User: A tryptophan sits in a loop at one side of this site, close to two histidines. The target is a uracil-DNA glycosylase-like domain-containing protein from Bacteroidota, and the binder is a nanobody, numbered sequentially rather than by an antibody scheme.

Target: MSELEKLKEKCNLISEQIKQIGIKNNSHFVIDGVIDVEKYLNAKYRILWILKEANSENDSWSYLENFKNKEWLYRCGKSILTLKRIIYTTYGILRDCQWHEIPDASNEKSFEPLQEIAIINIKKIPGGSTSNPTIIQSAYYENRELLKLQIETYNPDIIIFGNTMQFFNKSDFYGFENTEKQITEYGNHYYATNEKLYIHTWHPAVRGAGFTDEDYVTDIISIVRCWKK

Starting binder: DVQLVESGGGLVQPGGSLRLSCAASGRTSSLISVGWFRQAPGKEREFIGAIDLISDKIYYALSEKGRFTISRDNSKNTLYLQMNSLRPEDTAVYYCAAVDPRYNGPGELFAYWGQGTLVTVSS

This is the structural model for those sequences.
Amino acid sequence: MSELEKLKEKCNLISEQIKQIGIKNNSHFVIDGVIDVEKYLNAKYRILWILKEANSENDSWSYLENFKNKEWLYRCGKSILTLKRIIYTTYGILRDCQWHEIPDASNEKSFEPLQEIAIINIKKIPGGSTSNPTIIQSAYYENRELLKLQIETYNPDIIIFGNTMQFFNKSDFYGFENTEKQITEYGNHYYATNEKLYIHTWHPAVRGAGFTDEDYVTDIISIVRCWKK
Amino acid sequence: DVQLVESGGGLVQPGGSLRLSCAASGRTSSLISVGWFRQAPGKEREFIGAIDLISDKIYYALSEKGRFTISRDNSKNTLYLQMNSLRPEDTAVYYCAAVDPRYNGPGELFAYWGQGTLVTVSS
């Protein structure tokens, strides 16, 4: 089997495991992972975003479907802070742009790169608007084998942890033992080898002084540029 | 600062029971979570469970829910781990750890750790 066919098969199996988690917990579920396998494999960088949990109330849904849905992205891309900052950050990295070159989130061009990435949550069933760190820590241990399978299967070049790296055992990341912590002036932490980049940042929905969209996005893009200048 | 001190470890026979204690001192009123971990020689550190001090809800690693119980005293300065039906594979150093509420950005979740207490389960 080709690399493309192997990855498609593995992604389908992972989606089934997530559905089973929801069923076993008598709960809704959110399908995560690689948005479009061919586009992911052909992307400038294989980017994996790791978030805590989905904030949803009513139904099961899928990142794989929503990130391909132009009408949903037009409606939600600018209005949902988490999604907006993922759009801008992902565009800046994959198109090698500075903040001023990134199209507004209402523009279809801005969210086209979302199909080139992977995105996962630690907790596979949805939660409320505020994540309890004890619940997320417990979800990590419950889901650790699935999360390890996702990371290994997707084999990303760059992992962006939206306030989630603290929940992981660092042995889950290839080559991490050969890295040293770097801290930017803005306060992001990152860890790099020649092949892998691990960025620990705030959750994309972070608010407050010093957390404009530009502030959030600019430093992350700069880390990637410094890594592969 | 917060200091965490574990006690109650020792040698116990298979099938026996043991209760570990974690005494917290210092600026404990700011803590939002305290939990138990263990680490056997040559193995990764393993989460056992934790209490959310805001909601009082207790969370366990799936595999440990039936034999181990977390509780705390009325003063809320001492966390307990009751371990029943002990097996040789439970031999490990057991650690108490607490979440640092002062930093909500990049960093470590559990910033305060005790020195550990050794539990040996041997026939």

How do they meet?

Advisor: That tryptophan is W202, and the binder's CDR3 residue P106 rests against it and target H189, H200 and T201. The binder's CDR1, CDR2 and framework meet the mostly helical target stretch from N132 to Y141. All structures and binding effects here are computed by a prediction model, not measured in a laboratory.

User: With N104R and F110Y, does the binder become less sticky toward the target?

Advisor: No, it is predicted to become stickier. Both positions are in CDR3. Binder N104 only grazes target N163 and W202, whereas R104 hydrogen-bonds to N163 through its backbone. Binder 110 brushes target Q137 with either ring. The new bond may steady the loop, though neither replacement is tested alone. Both carry forward.

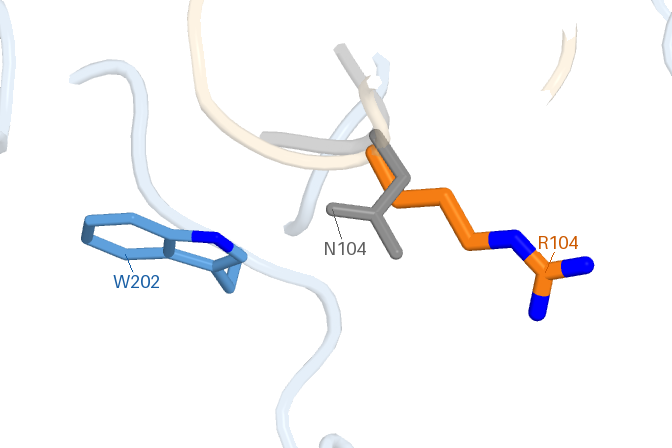
N104R beside target W202, with the old side chain gray, the new one orange and target residues blue. These views use one predicted model apiece and draw its polar contacts as dashes; the text counts only contacts that most of the models share.

User: Does binding get worse or better with G105Y and P106H?

Advisor: Worse, the prediction says. In CDR3, Y105 lies against target W202, which the glycine only skims. But H106 gives up the proline's seat on target H189, H200, T201 and W202, keeping just a faint touch of H200. That loss plausibly outweighs the tyrosine's gain, and the candidate is dropped.

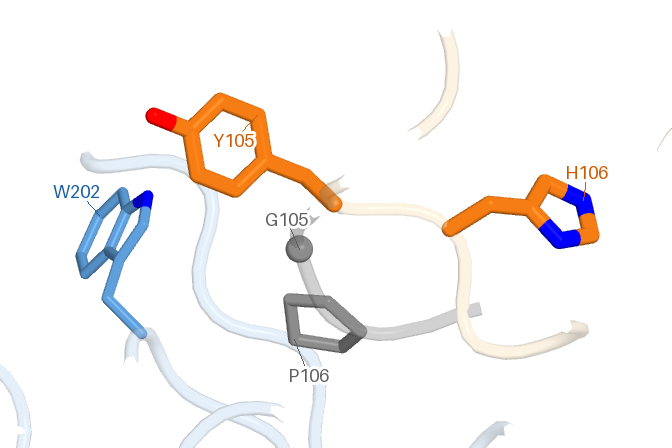
P106H and G105Y near target W202, with the old binder laid onto the new pose.

User: Would P106L be a step backward for this binder?

Advisor: Yes, predicted binding is far worse than for the best design so far. The candidate has no reliable placement, so its contacts are unknown. Proline's compact ring probably both fits the surface around target H200 and W202 and restrains CDR3, which a longer, flexible leucine may not do. P106 stays.

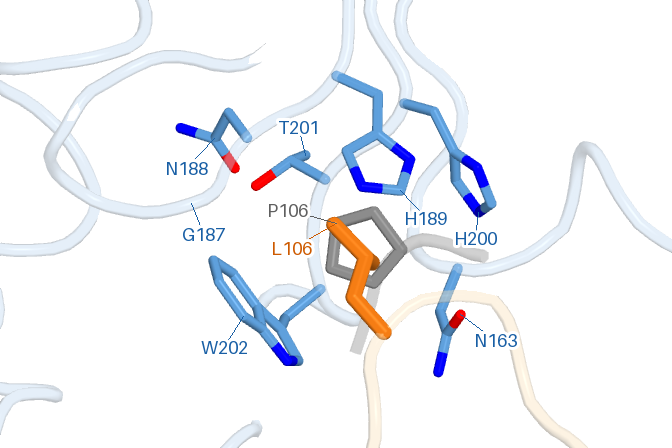
P106L with target N163, G187, N188, H189, H200, T201 and W202.

User: If we swap in D52R, R104Y and Y110V, does the binder hold onto the target any differently?

Advisor: Yes, it is predicted to lose much of its hold, and no trustworthy pose emerges. Beforehand, D52 in CDR2 hydrogen-bonds to target N132, while binder R104 and Y110 meet target N163 and Q137. A long, positive arginine is unlikely to reproduce the short aspartate's bond, but any of the three could be responsible. None is kept.

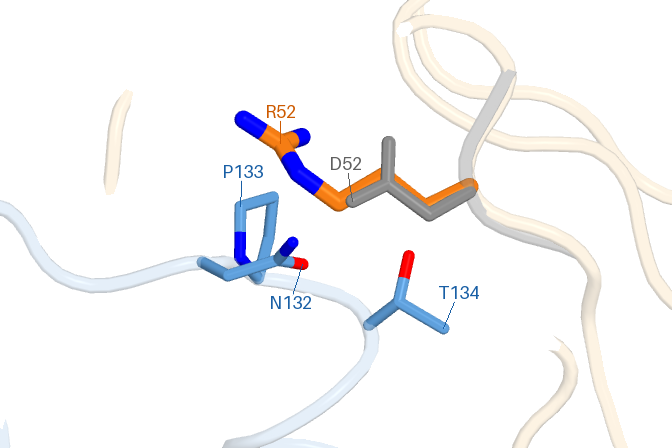
D52R near target N132, P133 and T134, with the variant laid onto the earlier design's pose.

User: Is L109M tolerated without loss of affinity?

Advisor: No, predicted affinity drops. L109 in CDR3 nestles against target P133, Q166 and F167, and methionine reaches the same residues, so the contacts do not explain the loss. Leucine may fit this largely nonpolar patch with less flexibility to surrender, and it stays.

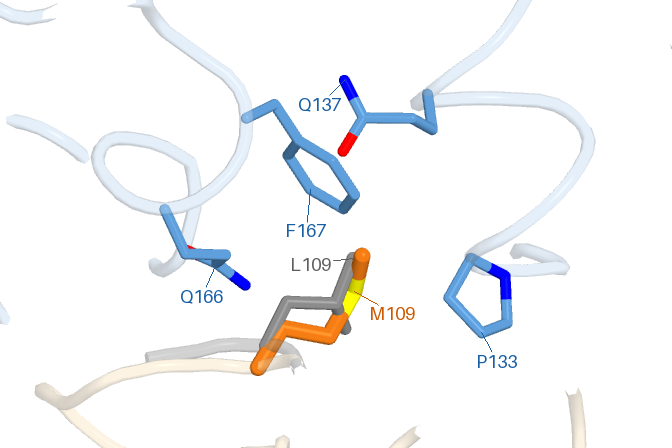
L109M with target P133, Q137, Q166 and F167.

User: With D52N and Y59R, does the binder become less sticky?

Advisor: Yes, much less sticky in the prediction, with no dependable bound arrangement. Both replacements are in CDR2. Asparagine removes the charge from the binder's partner for target N132, and arginine replaces a ring lying on target T134 and I135. A weaker hydrogen bond or lost packing could account for it, and both replacements are discarded.

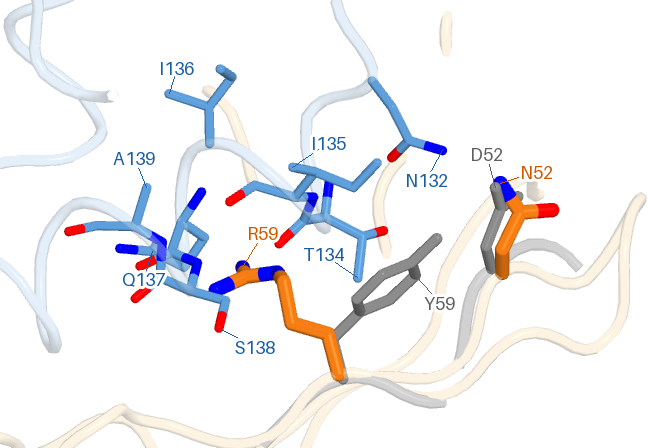
Y59R and D52N with target N132 and T134 through A139, the variant laid onto the earlier design's pose.

User: Does binding get worse or better with L109I?

Advisor: Far worse, by the prediction. Leucine's contacts with target P133, Q166 and F167 give way to an uncertain pose. Isoleucine is the same size but branches closer to the backbone, suggesting that shape matters here beyond greasiness. L109 remains.

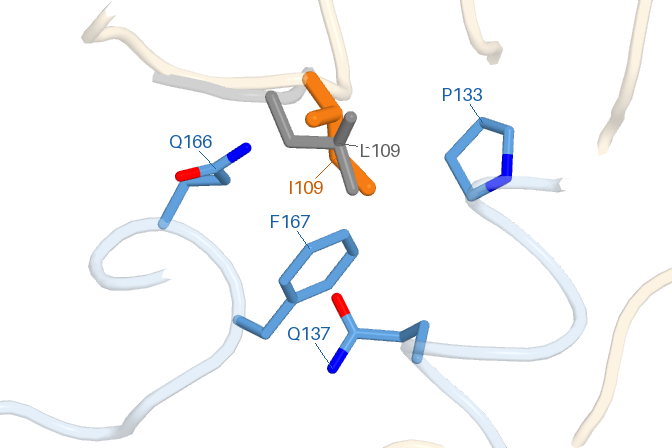
L109I with target P133, Q137, Q166 and F167.

User: Would D56N, P101K and Y103K be a step backward?

Advisor: No, a predicted step forward. None of the old residues touches the target consistently, nor do the new N56 in CDR2 and K101 in CDR3. Binder K103, however, gains a hydrogen bond to target N163, whose amide suits a long, flexible donor. Elsewhere, binder D52 settles against target T134, while binder E44 and L109 lose their packing on target N169 and P133, respectively. The new bond is a plausible contributor, but so are added positive charge and altered loop shape. All three join the best design so far.

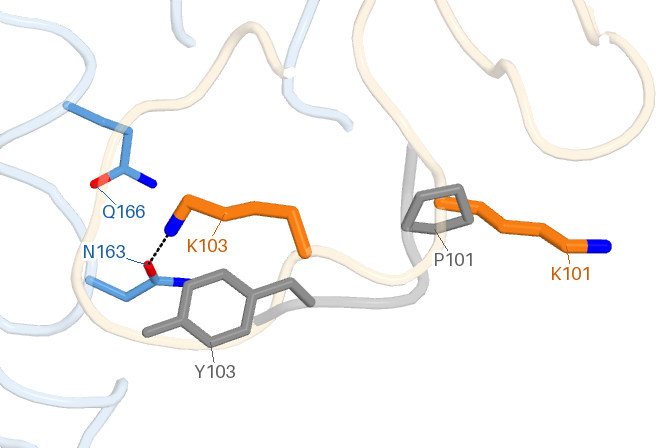
Y103K and P101K with target N163 and Q166.

User: If we swap in I51L, D52L and L109F, does the binder hold on any differently?

Advisor: Yes, its modelled hold weakens sharply, leaving no credible pose. In CDR2, I51 only grazes target T134, but leucine at 52 has no side-chain group to bond with target N132. Phenylalanine at binder 109 may also crowd target Q166 and F167. These effects cannot be separated, and the candidate is dropped.

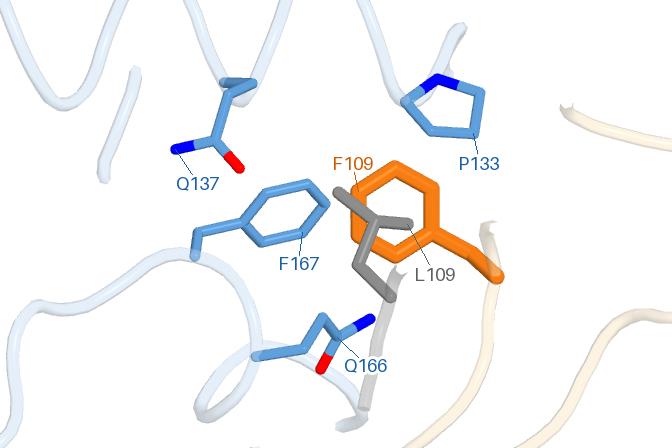
L109F with target P133, Q137, Q166 and F167.

User: Are K103Y, R104N and Y110F tolerated without loss of affinity?

Advisor: No, restoring these starting residues costs a great deal of predicted affinity. Binder R104's hydrogen bonds to target N163 and the backbone of target R207 give way to a backbone bond from N104 to target W202. Binder F110 lacks the hydroxyl with which Y110 now bonds to target Q137. Yet binder Y103 bonds to target N163 and Q166, so the damage may lie more at 104 and 110. The best design so far is unchanged.

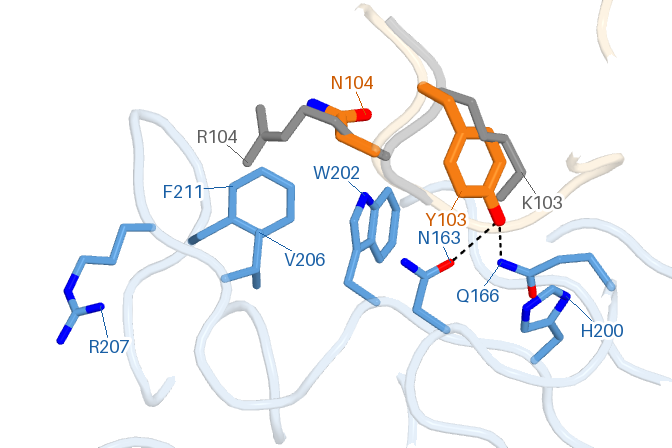
R104N and K103Y with target N163, Q166, H200, W202, V206, R207 and F211.

User: With V34M, does the binder become less sticky?

Advisor: No, it is predicted to be about equally sticky. Neither side chain at this CDR1 position makes lasting contact with the target. Binder L109 regains target P133 without evident benefit, and V34 is retained.

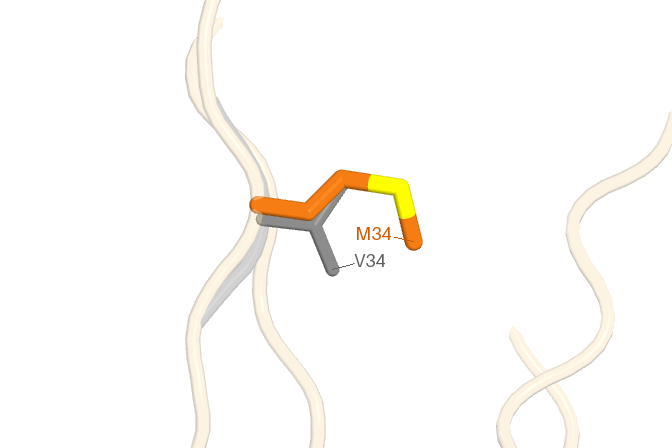
V34M, with no target residue close enough to be drawn.

User: Does binding get worse or better with P106T?

Advisor: Worse, as modelled. Threonine only brushes target K181 and H189, losing proline's broad contact. The hydrogen bonds from binder K103 and R104 to target N163 also disappear, as does R104's bond to target R207. This suggests that proline positions its CDR3 neighbours too, and it stays.

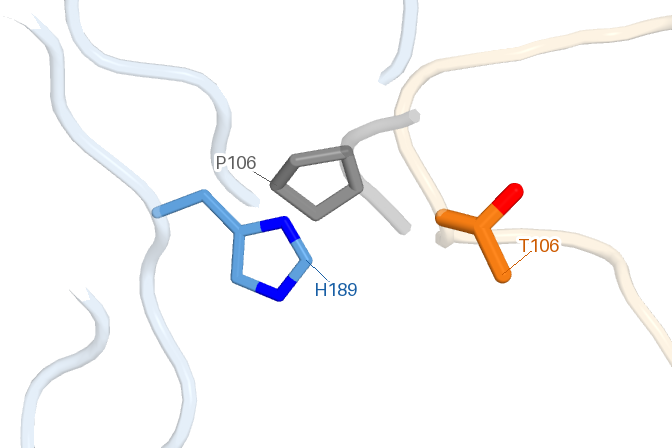
P106T near target H189, with the old binder laid onto the new pose.

User: Would L109P be a step backward?

Advisor: Yes, expected binding worsens greatly, and the binder cannot be placed with confidence. Proline probably cannot match leucine's reach toward target Q166 and F167, and may distort CDR3. Leucine is kept.

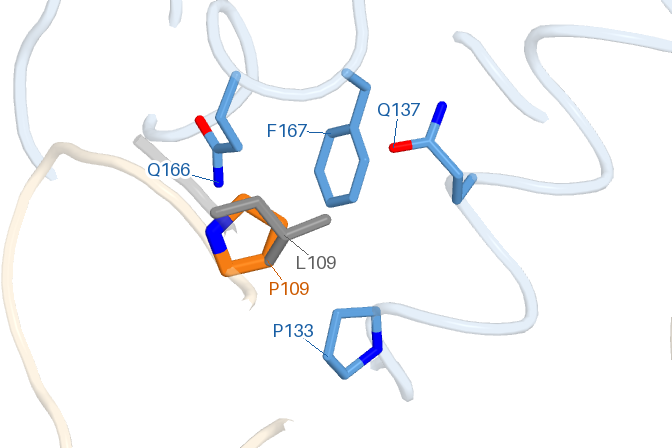
L109P with target P133, Q137, Q166 and F167.

User: If we swap in S33A, does the binder hold on any differently?

Advisor: Yes, it is predicted to hold on better. S33 in CDR1 hydrogen-bonds to target T134, which alanine touches only lightly. Binder Y110 gains packing against target Q137, while binder Y59 loses it against target I135. These contacts do not clearly explain the gain, though the serine's bond may not repay the cost of shedding water. A33 carries forward.

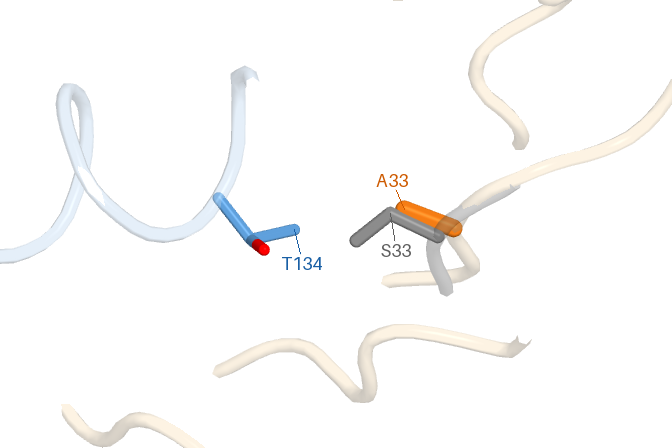
S33A beside target T134.

User: Which design comes out best overall?

Advisor: The one carrying S33A, D56N, P101K, Y103K, N104R and F110Y. It is predicted to bind far better than the start, with moderate confidence in its interface.

Final binder: DVQLVESGGGLVQPGGSLRLSCAASGRTSSLIAVGWFRQAPGKEREFIGAIDLISNKIYYALSEKGRFTISRDNSKNTLYLQMNSLRPEDTAVYYCAAVDKRKRGPGELYAYWGQGTLVTVSS

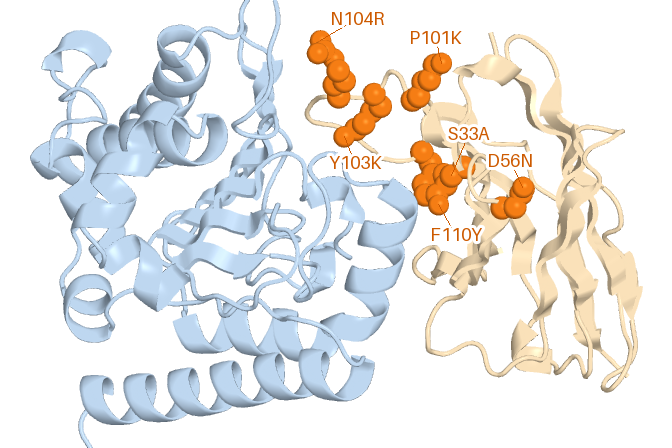
The whole final complex, target pale blue and binder pale orange, with side chains that differ from the start as orange spheres.

User: What does this target want from a binder?

Advisor: The predictions favor two precisely shaped CDR3 anchors: proline at 106 against target H189, H200, T201 and W202, and leucine at 109 against target P133, Q166 and F167. Around them, they favor hydrogen-bonding partners, with binder K103 and the R104 backbone meeting target N163 and binder Y110 meeting target Q137, although these are only tested in groups.

Across the site, they favor a small alanine at binder 33 and keeping binder D52 for target N132 and aromatic Y59 for target T134 and S138. Evidence for those last two also comes from combined replacements. Binder I32 on target P133 and binder F47 on target Q137 and Y141 add packing but are never varied.

The changes to avoid, on these predictions, are replacing the proline anchor, reshaping the leucine even conservatively, and combinations that remove D52.